A minibinder against a DUF6884 domain-containing protein

The surface that the binder covered on this DUF6884 domain-containing protein had two parts: a loop rich in aspartate and glutamate that ended in a tryptophan, and a neighboring patch of beta strands. The first helix of the 93-residue binder lay along the loop, and the second crossed the strands.

The target sequence was: MSNTTAAQLVIIPCASAKREGVHAAAELYTSANFANTLRNAQAIAADMDNAKVMILSAKYGLVDLDQELASYDTKMGDAHCITVEGLAAQLAEIAPEAIDMYLPGAYRRTLAAAVELLNDDEDNEWISMNDVYEAAPGIGYQRGVVGQLGREALAA

The binder began as: MRLLSAEEERKLLHRVQRQLSERITSPRGKRRSWYFNWASRRILAGDASEADFEEVFEGIEYFRSQGVLSEDLDEFEEVARRKYAEFLAEARR

A model of the two together, with the target as the first chain:
Amino acid sequence: MSNTTAAQLVIIPCASAKREGVHAAAELYTSANFANTLRNAQAIAADMDNAKVMILSAKYGLVDLDQELASYDTKMGDAHCITVEGLAAQLAEIAPEAIDMYLPGAYRRTLAAAVELLNDDEDNEWISMNDVYEAAPGIGYQRGVVGQLGREALAA
Amino acid sequence: MRLLSAEEERKLLHRVQRQLSERITSPRGKRRSWYFNWASRRILAGDASEADFEEVFEGIEYFRSQGVLSEDLDEFEEVARRKYAEFLAEARR
């Protein structure tokens, strides 16, 4: 179980297309893009020392791949989505040393804001973050980036 | 010579990282800051390799070249060099 001891997090976004009912987070989202991103993220994390993949859910915040979630329609930016403060509380409990984020727009901004909130307090350990998509403005380009990194991790 | 407690060293590193995050905006510089943090944490914990010290000293030189000039960065360099001297003394046993 990749869980509370991981020093590095590889973070991917949830997706809108979901199964009905309650499922493990890795099984909840049904889009081909999500499946591709998850597969590559797992290869990337496996090539790292002490890392795991987590999903950023618009409703539940950061969730483990095996965490059971009820289906939802909440989108990032909705009135009922995870708050910056709620996400910061989750990060404080996880206490990662580093975060590689493979996140589009609103997901990226929300997670970055949560990290910055924690890093503004000297009592907290510094969390390093890397926005892997910084130069990748669209989903097609982002798929290319995560795909290349996953292939490189498997070749190592 | 002024000695800092472990907690003071940790808070000093935190202030340095904040200054780096505010002043280093390029992707290359941000990756350098990330490795710097990792290596610095191992140095302060007493778990550093020689490569970790090299990363920190090269990082400080790089950050100064990017215009990061601060008393906190200077003080952190002094901490790191003191710990490097201890590292070298232990390695010679």
């Amino acid at each position: 179980m990749s869980n509370t001891t991981a020093a590095q997090l590889v973070i991917i976004p949830c997706a809108s297309a979901k199964r009905e009912g309650v499922h493990a987070a890795a099984e909840l989202y049904t889009s081909a893009n999500f499946a591709n991103t998850l597969r590559n993220a797992q290869a990337i994390a496996a090539d790292m020392d002490n890392a795991k993949v987590m999903i950023l859910s618009a409703k539940y915040g950061l969730v483990d791949l095996d965490q059971e979630l009820a289906s939802y329609d909440t989108k990032m930016g909705d009135a009922h989505c995870i708050t910056v403060e709620g996400l910061a509380a989750q990060l404080a409990e996880i206490a990662p040393e580093a975060i590689d984020m493979y996140l589009p727009g609103a997901y990226r901004r929300t997670l970055a804001a949560a990290v910055e909130l924690l890093n503004d307090d000297e009592d907290n350990e510094w969390i390093s973050m890397n926005d892997v998509y910084e130069a990748a403005p669209g989903i097609g380009y982002q798929r290319g980036v995560v795909g290349q990194l996953g292939r490189e991790a498997l070749a190592a | 010579m002024r000695l800092l407690s472990a907690e003071e060293e940790r808070k000093l590193l935190h202030r340095v990282q904040r200054q780096l995050s505010e002043r280093i905006t390029s992707p290359r510089g941000k990756r350098r800051s990330w490795y710097f943090n990792w290596a610095s944490r191992r140095i302060l914990a007493g778990d550093a390799s020689e490569a970790d010290f090299e990363e920190v000293f090269e990082g400080i030189e790089y950050f100064r070249s990017q215009g990061v000039l601060s008393e906190d960065l200077d003080e952190f360099e002094e901490v790191a060099r003191r710990k490097y001297a201890e590292f070298l003394a232990e390695a010679r046993r």

Every structure and every effect on binding described here came from a model's predictions, and none was measured. Each step tested one substitution against the working design, the best so far.

The first step was W34→Y, in the binder's second helix, where the tryptophan rested against A98 and S128 of the target's strands. The substitution was computed to be favorable and was kept. Tyrosine retained those contacts, reached M129 and N130, and hydrogen-bonded to D100, while binder R42 gained a salt bridge with target E97. An aromatic ring with a polar tip probably suited this partly polar patch.

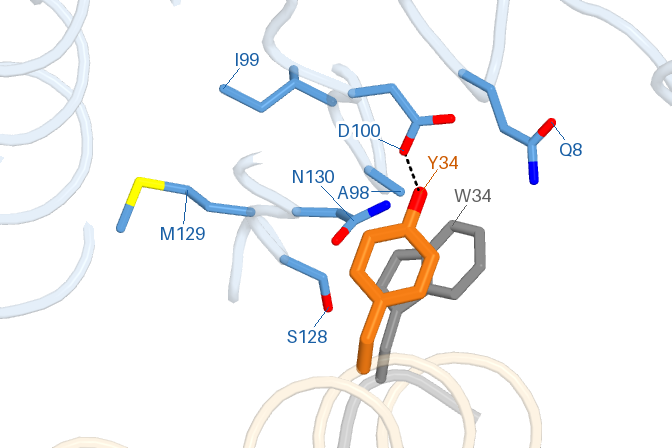
W34→Y, with the old side chain gray, the new one orange and target residues blue, including A98, D100 and S128. In every panel, a dashed line is a polar contact in that particular model; the discussion ignores those that don't recur across predictions.

Next came R41→N in the same helix. The arginine formed salt bridges with target E97 and E125 and a hydrogen bond to the backbone of W126. The variant ranked far lower, and the model could no longer place it reliably. This particular design seemed to depend on those interactions, so R41 stayed.

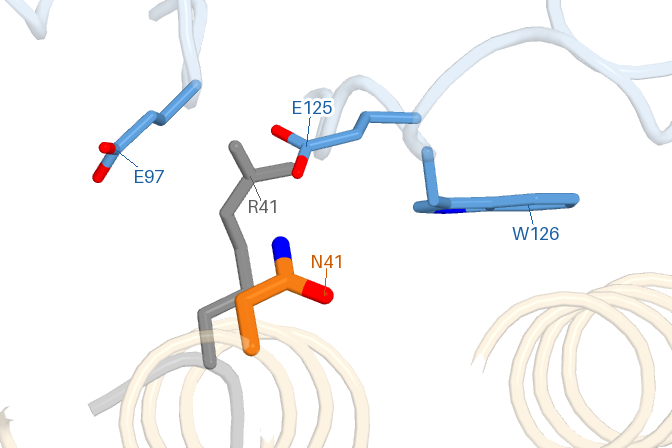
R41→N beside target E97, E125 and W126.

N37→S shortened a second-helix side chain that hydrogen-bonded to target S128. Predicted binding was essentially unchanged, and N37 was retained. Serine only grazed S128, and binder R41 and R42 lost some contact with the target's glutamates. The hydrogen bond apparently contributed little.

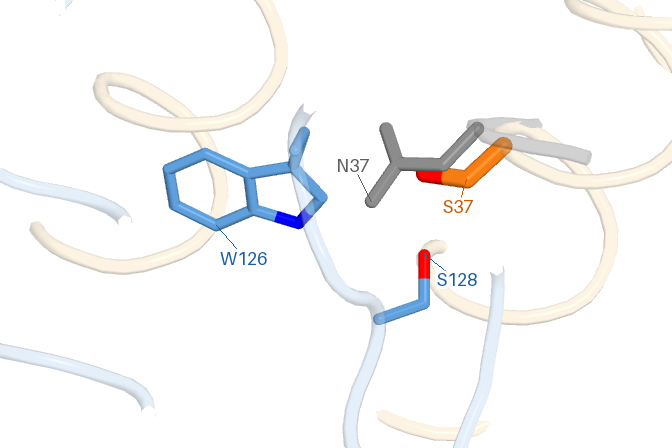
N37→S near target W126 and S128.

P27→N replaced a second-helix proline that just brushed target E134. The result was a poorer predicted binder and was set aside. Asparagine touched E134 just as lightly, and the salt bridge from binder R42 to target E97 disappeared. The local contacts did not explain the drop, though proline's rigidity may have helped shape the helix.

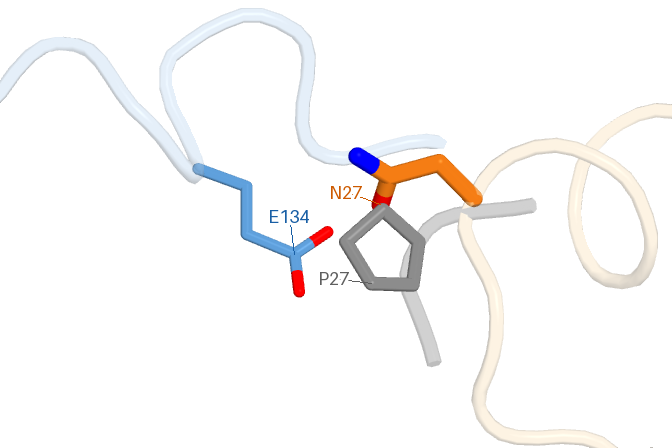
P27→N near target E134.

In the first helix, R10→N changed an arginine that hydrogen-bonded to the backbone of target E122 and formed a salt bridge with E125. By the model, this variant was far less likely to bind, and it was dropped. No dependable complex emerged. A short, neutral side chain presumably lacked the reach and charge to hold the acidic loop.

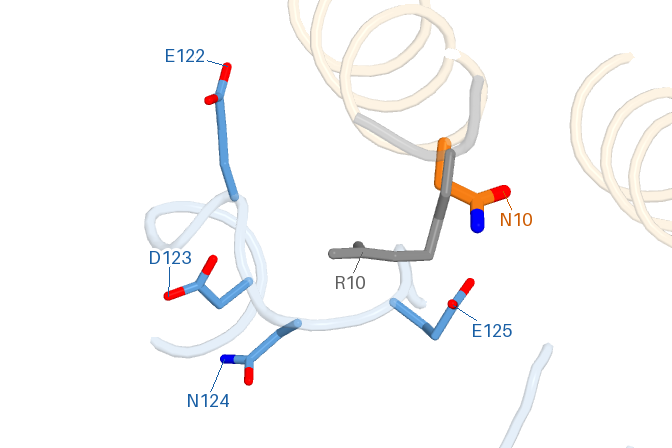
R10→N beside the target loop from E122 to E125.

W38→L exchanged a second-helix tryptophan that lay against target Q8, E97 and A98. It was predicted to improve binding and joined the working design. Leucine touched only E97, while binder R18 lost a hydrogen bond to the backbone of target N119 and R42 lost its salt bridge. The contacts did not account for the gain, but a smaller hydrophobic group may have let the helix sit more comfortably.

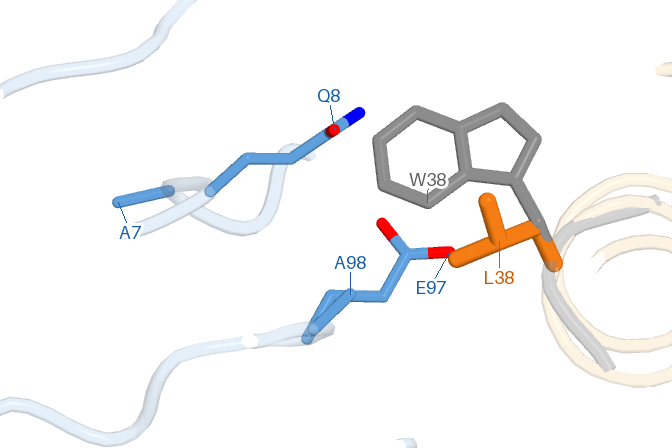
W38→L against target Q8, E97 and A98.

K11→D reversed the charge of a first-helix lysine that formed a salt bridge with target D123. The substitution was computed to be strongly unfavorable, leaving no trustworthy binding arrangement, and was discarded. Aspartate could not make that bridge and was probably repelled by the loop.

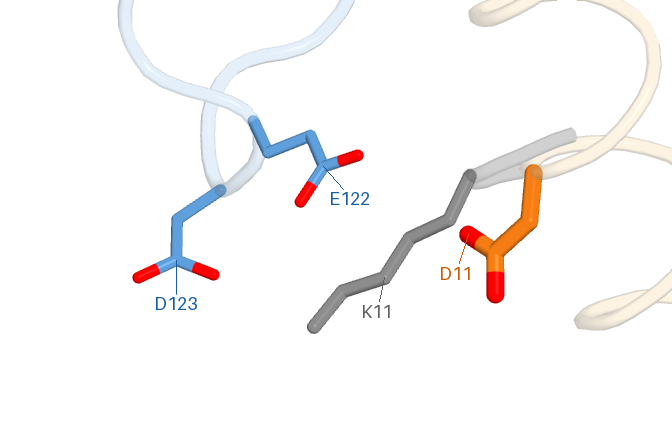
K11→D facing target E122 and D123.

K11→Q then put a neutral, polar side chain in place of the same partner of D123. This variant ranked far lower, again with its position on the target uncertain, and K11 stayed. Since glutamine added no negative charge, the two results together suggested that the positive charge itself mattered.

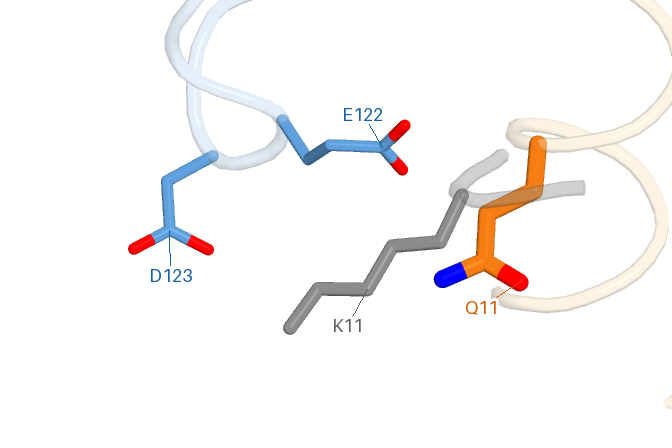
K11→Q facing target E122 and D123.

The next step was R41→H. By now the arginine touched target E97, formed a salt bridge with E125 and hydrogen-bonded to the backbone of W126. Histidine was predicted to impair binding and was not kept. It hydrogen-bonded to both glutamates but lost the salt bridge and the backbone bond, apparently a poor trade in this design.

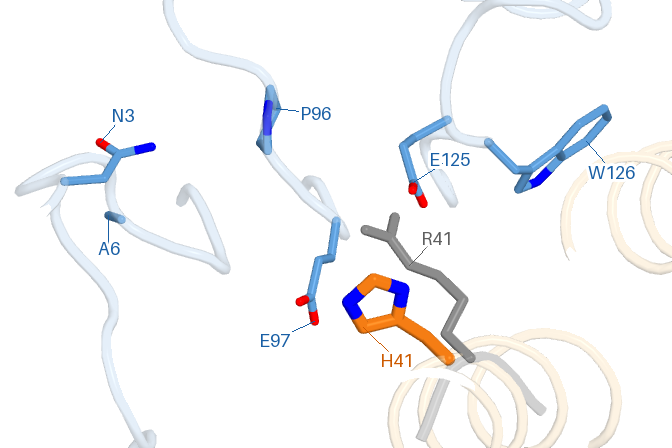
R41→H among target E97, E125 and W126.

R41→F replaced that arginine, with its links to E97, E125 and W126, by a nonpolar ring. The variant was a much poorer predicted binder, so R41 remained. Phenylalanine leaned on E97 and W126 without any polar bonds. A bulky hydrophobic group was probably ill suited to a site flanked by carboxylates.

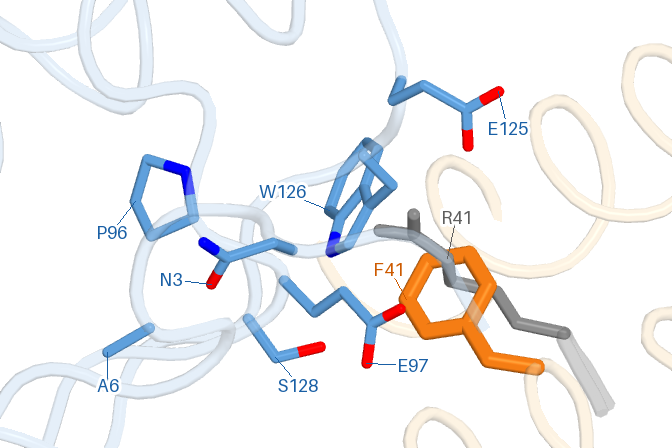
R41→F among target E97, E125 and W126.

Q17→M altered a first-helix glutamine that rested on target W126. The design ranked higher, and the substitution was carried forward. Methionine lay against the same tryptophan, and binder R18 regained its hydrogen bond to the backbone of N119. A flexible, nonpolar side chain likely made a better partner for the indole ring.

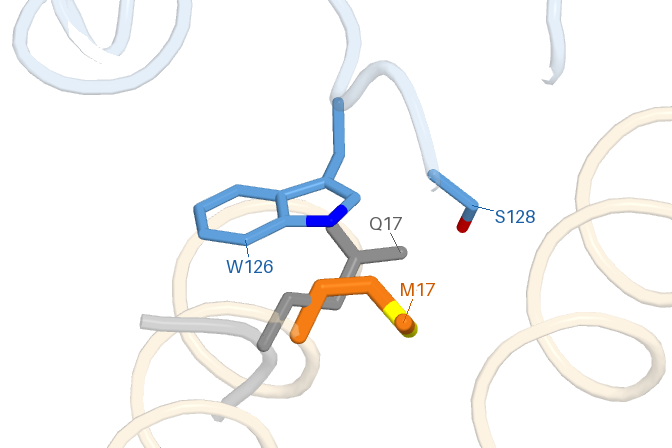
Q17→M near target W126 and S128.

Y34→H changed the tyrosine that now hydrogen-bonded to target Q8 and D100 and covered A98, S128, M129 and N130. The model judged this variant much less likely to bind, and Y34 stayed. Histidine lost Q8 and A98 but kept the rest, while binder N37 settled against S128. The smaller ring probably could not span the patch, whereas both tryptophan and tyrosine had reached A98.

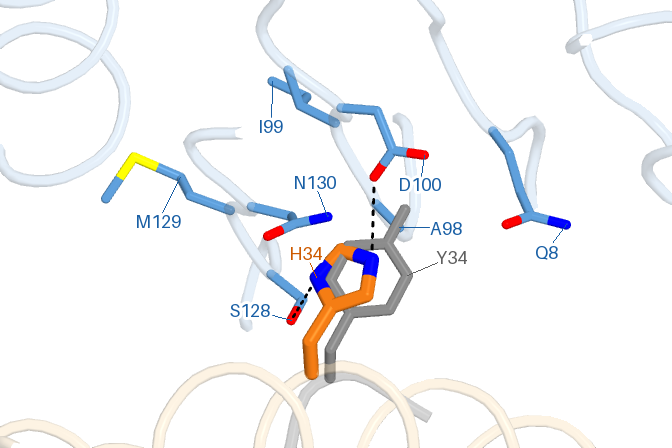
Y34→H over target Q8, A98, D100, S128, M129 and N130.

S21→I enlarged a first-helix residue that also touched target W126. The variant ranked about the same and was not adopted. Isoleucine made the same contact and found no new partner, so extra hydrophobic bulk seemed to offer little here.

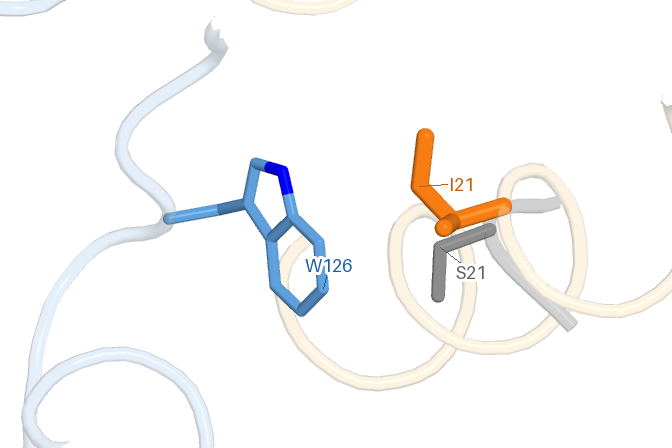
S21→I beside target W126.

S33→A removed the hydroxyl from a second-helix serine that scarcely reached target S128. The substitution was computed to be neutral, and S33 was left in place. Alanine's contact was equally faint, consistent with a position at the margin of the interface.

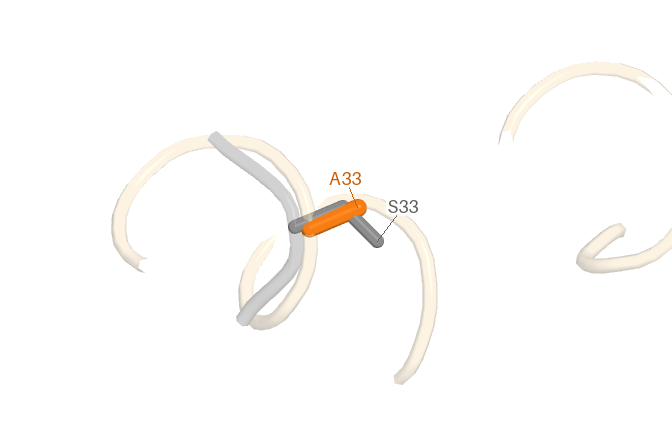
S33→A, with no target residue close enough to be drawn.

R41→N was then tried in the working design that now carried L38 and M17. The arginine still touched target E97, paired with E125 and bonded to the backbone of W126. This time the variant was a better predicted binder, and it was kept. Asparagine touched only E97, and binder N37 lost a contact with W126, but R10 gained hydrogen bonds to the backbone of target E122 and D123.

Because the same substitution had ranked far lower earlier, its effect evidently depended on the rest of the binder. With L38 and M17 present, a small polar residue may have let the helices settle closer to the loop, although neither substitution could be singled out as the cause.

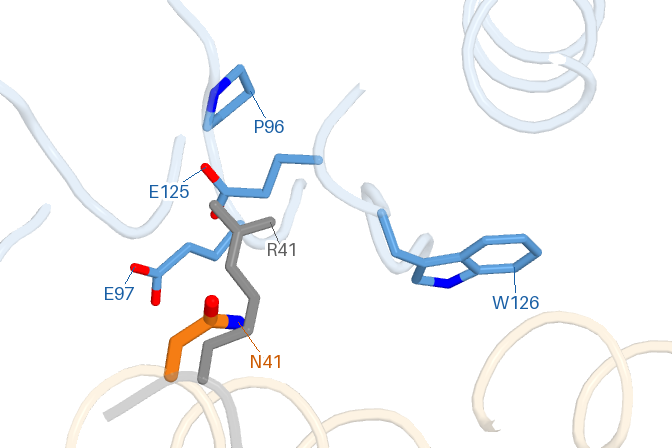
R41→N near target P96, E97, E125 and W126.

That design was the best overall. It combined Q17→M, W34→Y, W38→L and R41→N, ranked far higher than the starting binder, and had a confidently predicted interface.

Its sequence was: MRLLSAEEERKLLHRVMRQLSERITSPRGKRRSYYFNLASNRILAGDASEADFEEVFEGIEYFRSQGVLSEDLDEFEEVARRKYAEFLAEARR

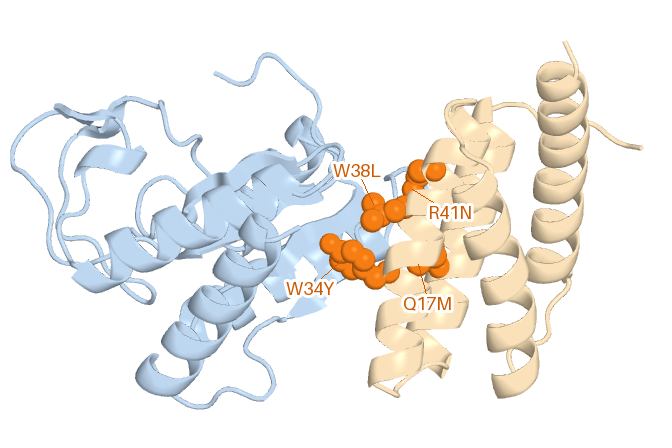
The final complex, with the target pale blue, the binder pale orange and the side chains that differ from the start as orange spheres.

Along the target's acidic loop, the predictions favored long, positive side chains: binder R10 for the backbone from E122 to N124, and K11 for D123. Neutral replacements at either position, and an acidic one at 11, were very costly. Binder H14, R15 and R18 also held this region, though they were never varied. Against target W126, methionine was favored over glutamine at binder position 17, while extra bulk at 21 added nothing.

Over the strands, the predictions favored tyrosine at binder position 34, covering target A98 and S128 to N130 while hydrogen-bonding to Q8 and D100, and they strongly disfavored histidine there. Leucine was preferred to tryptophan at 38 and proline to asparagine at 27, while 33 and 37 tolerated smaller residues. At 41, beside target E97, the rings tested were disfavored, and asparagine was preferred to arginine only once L38 and M17 were in place.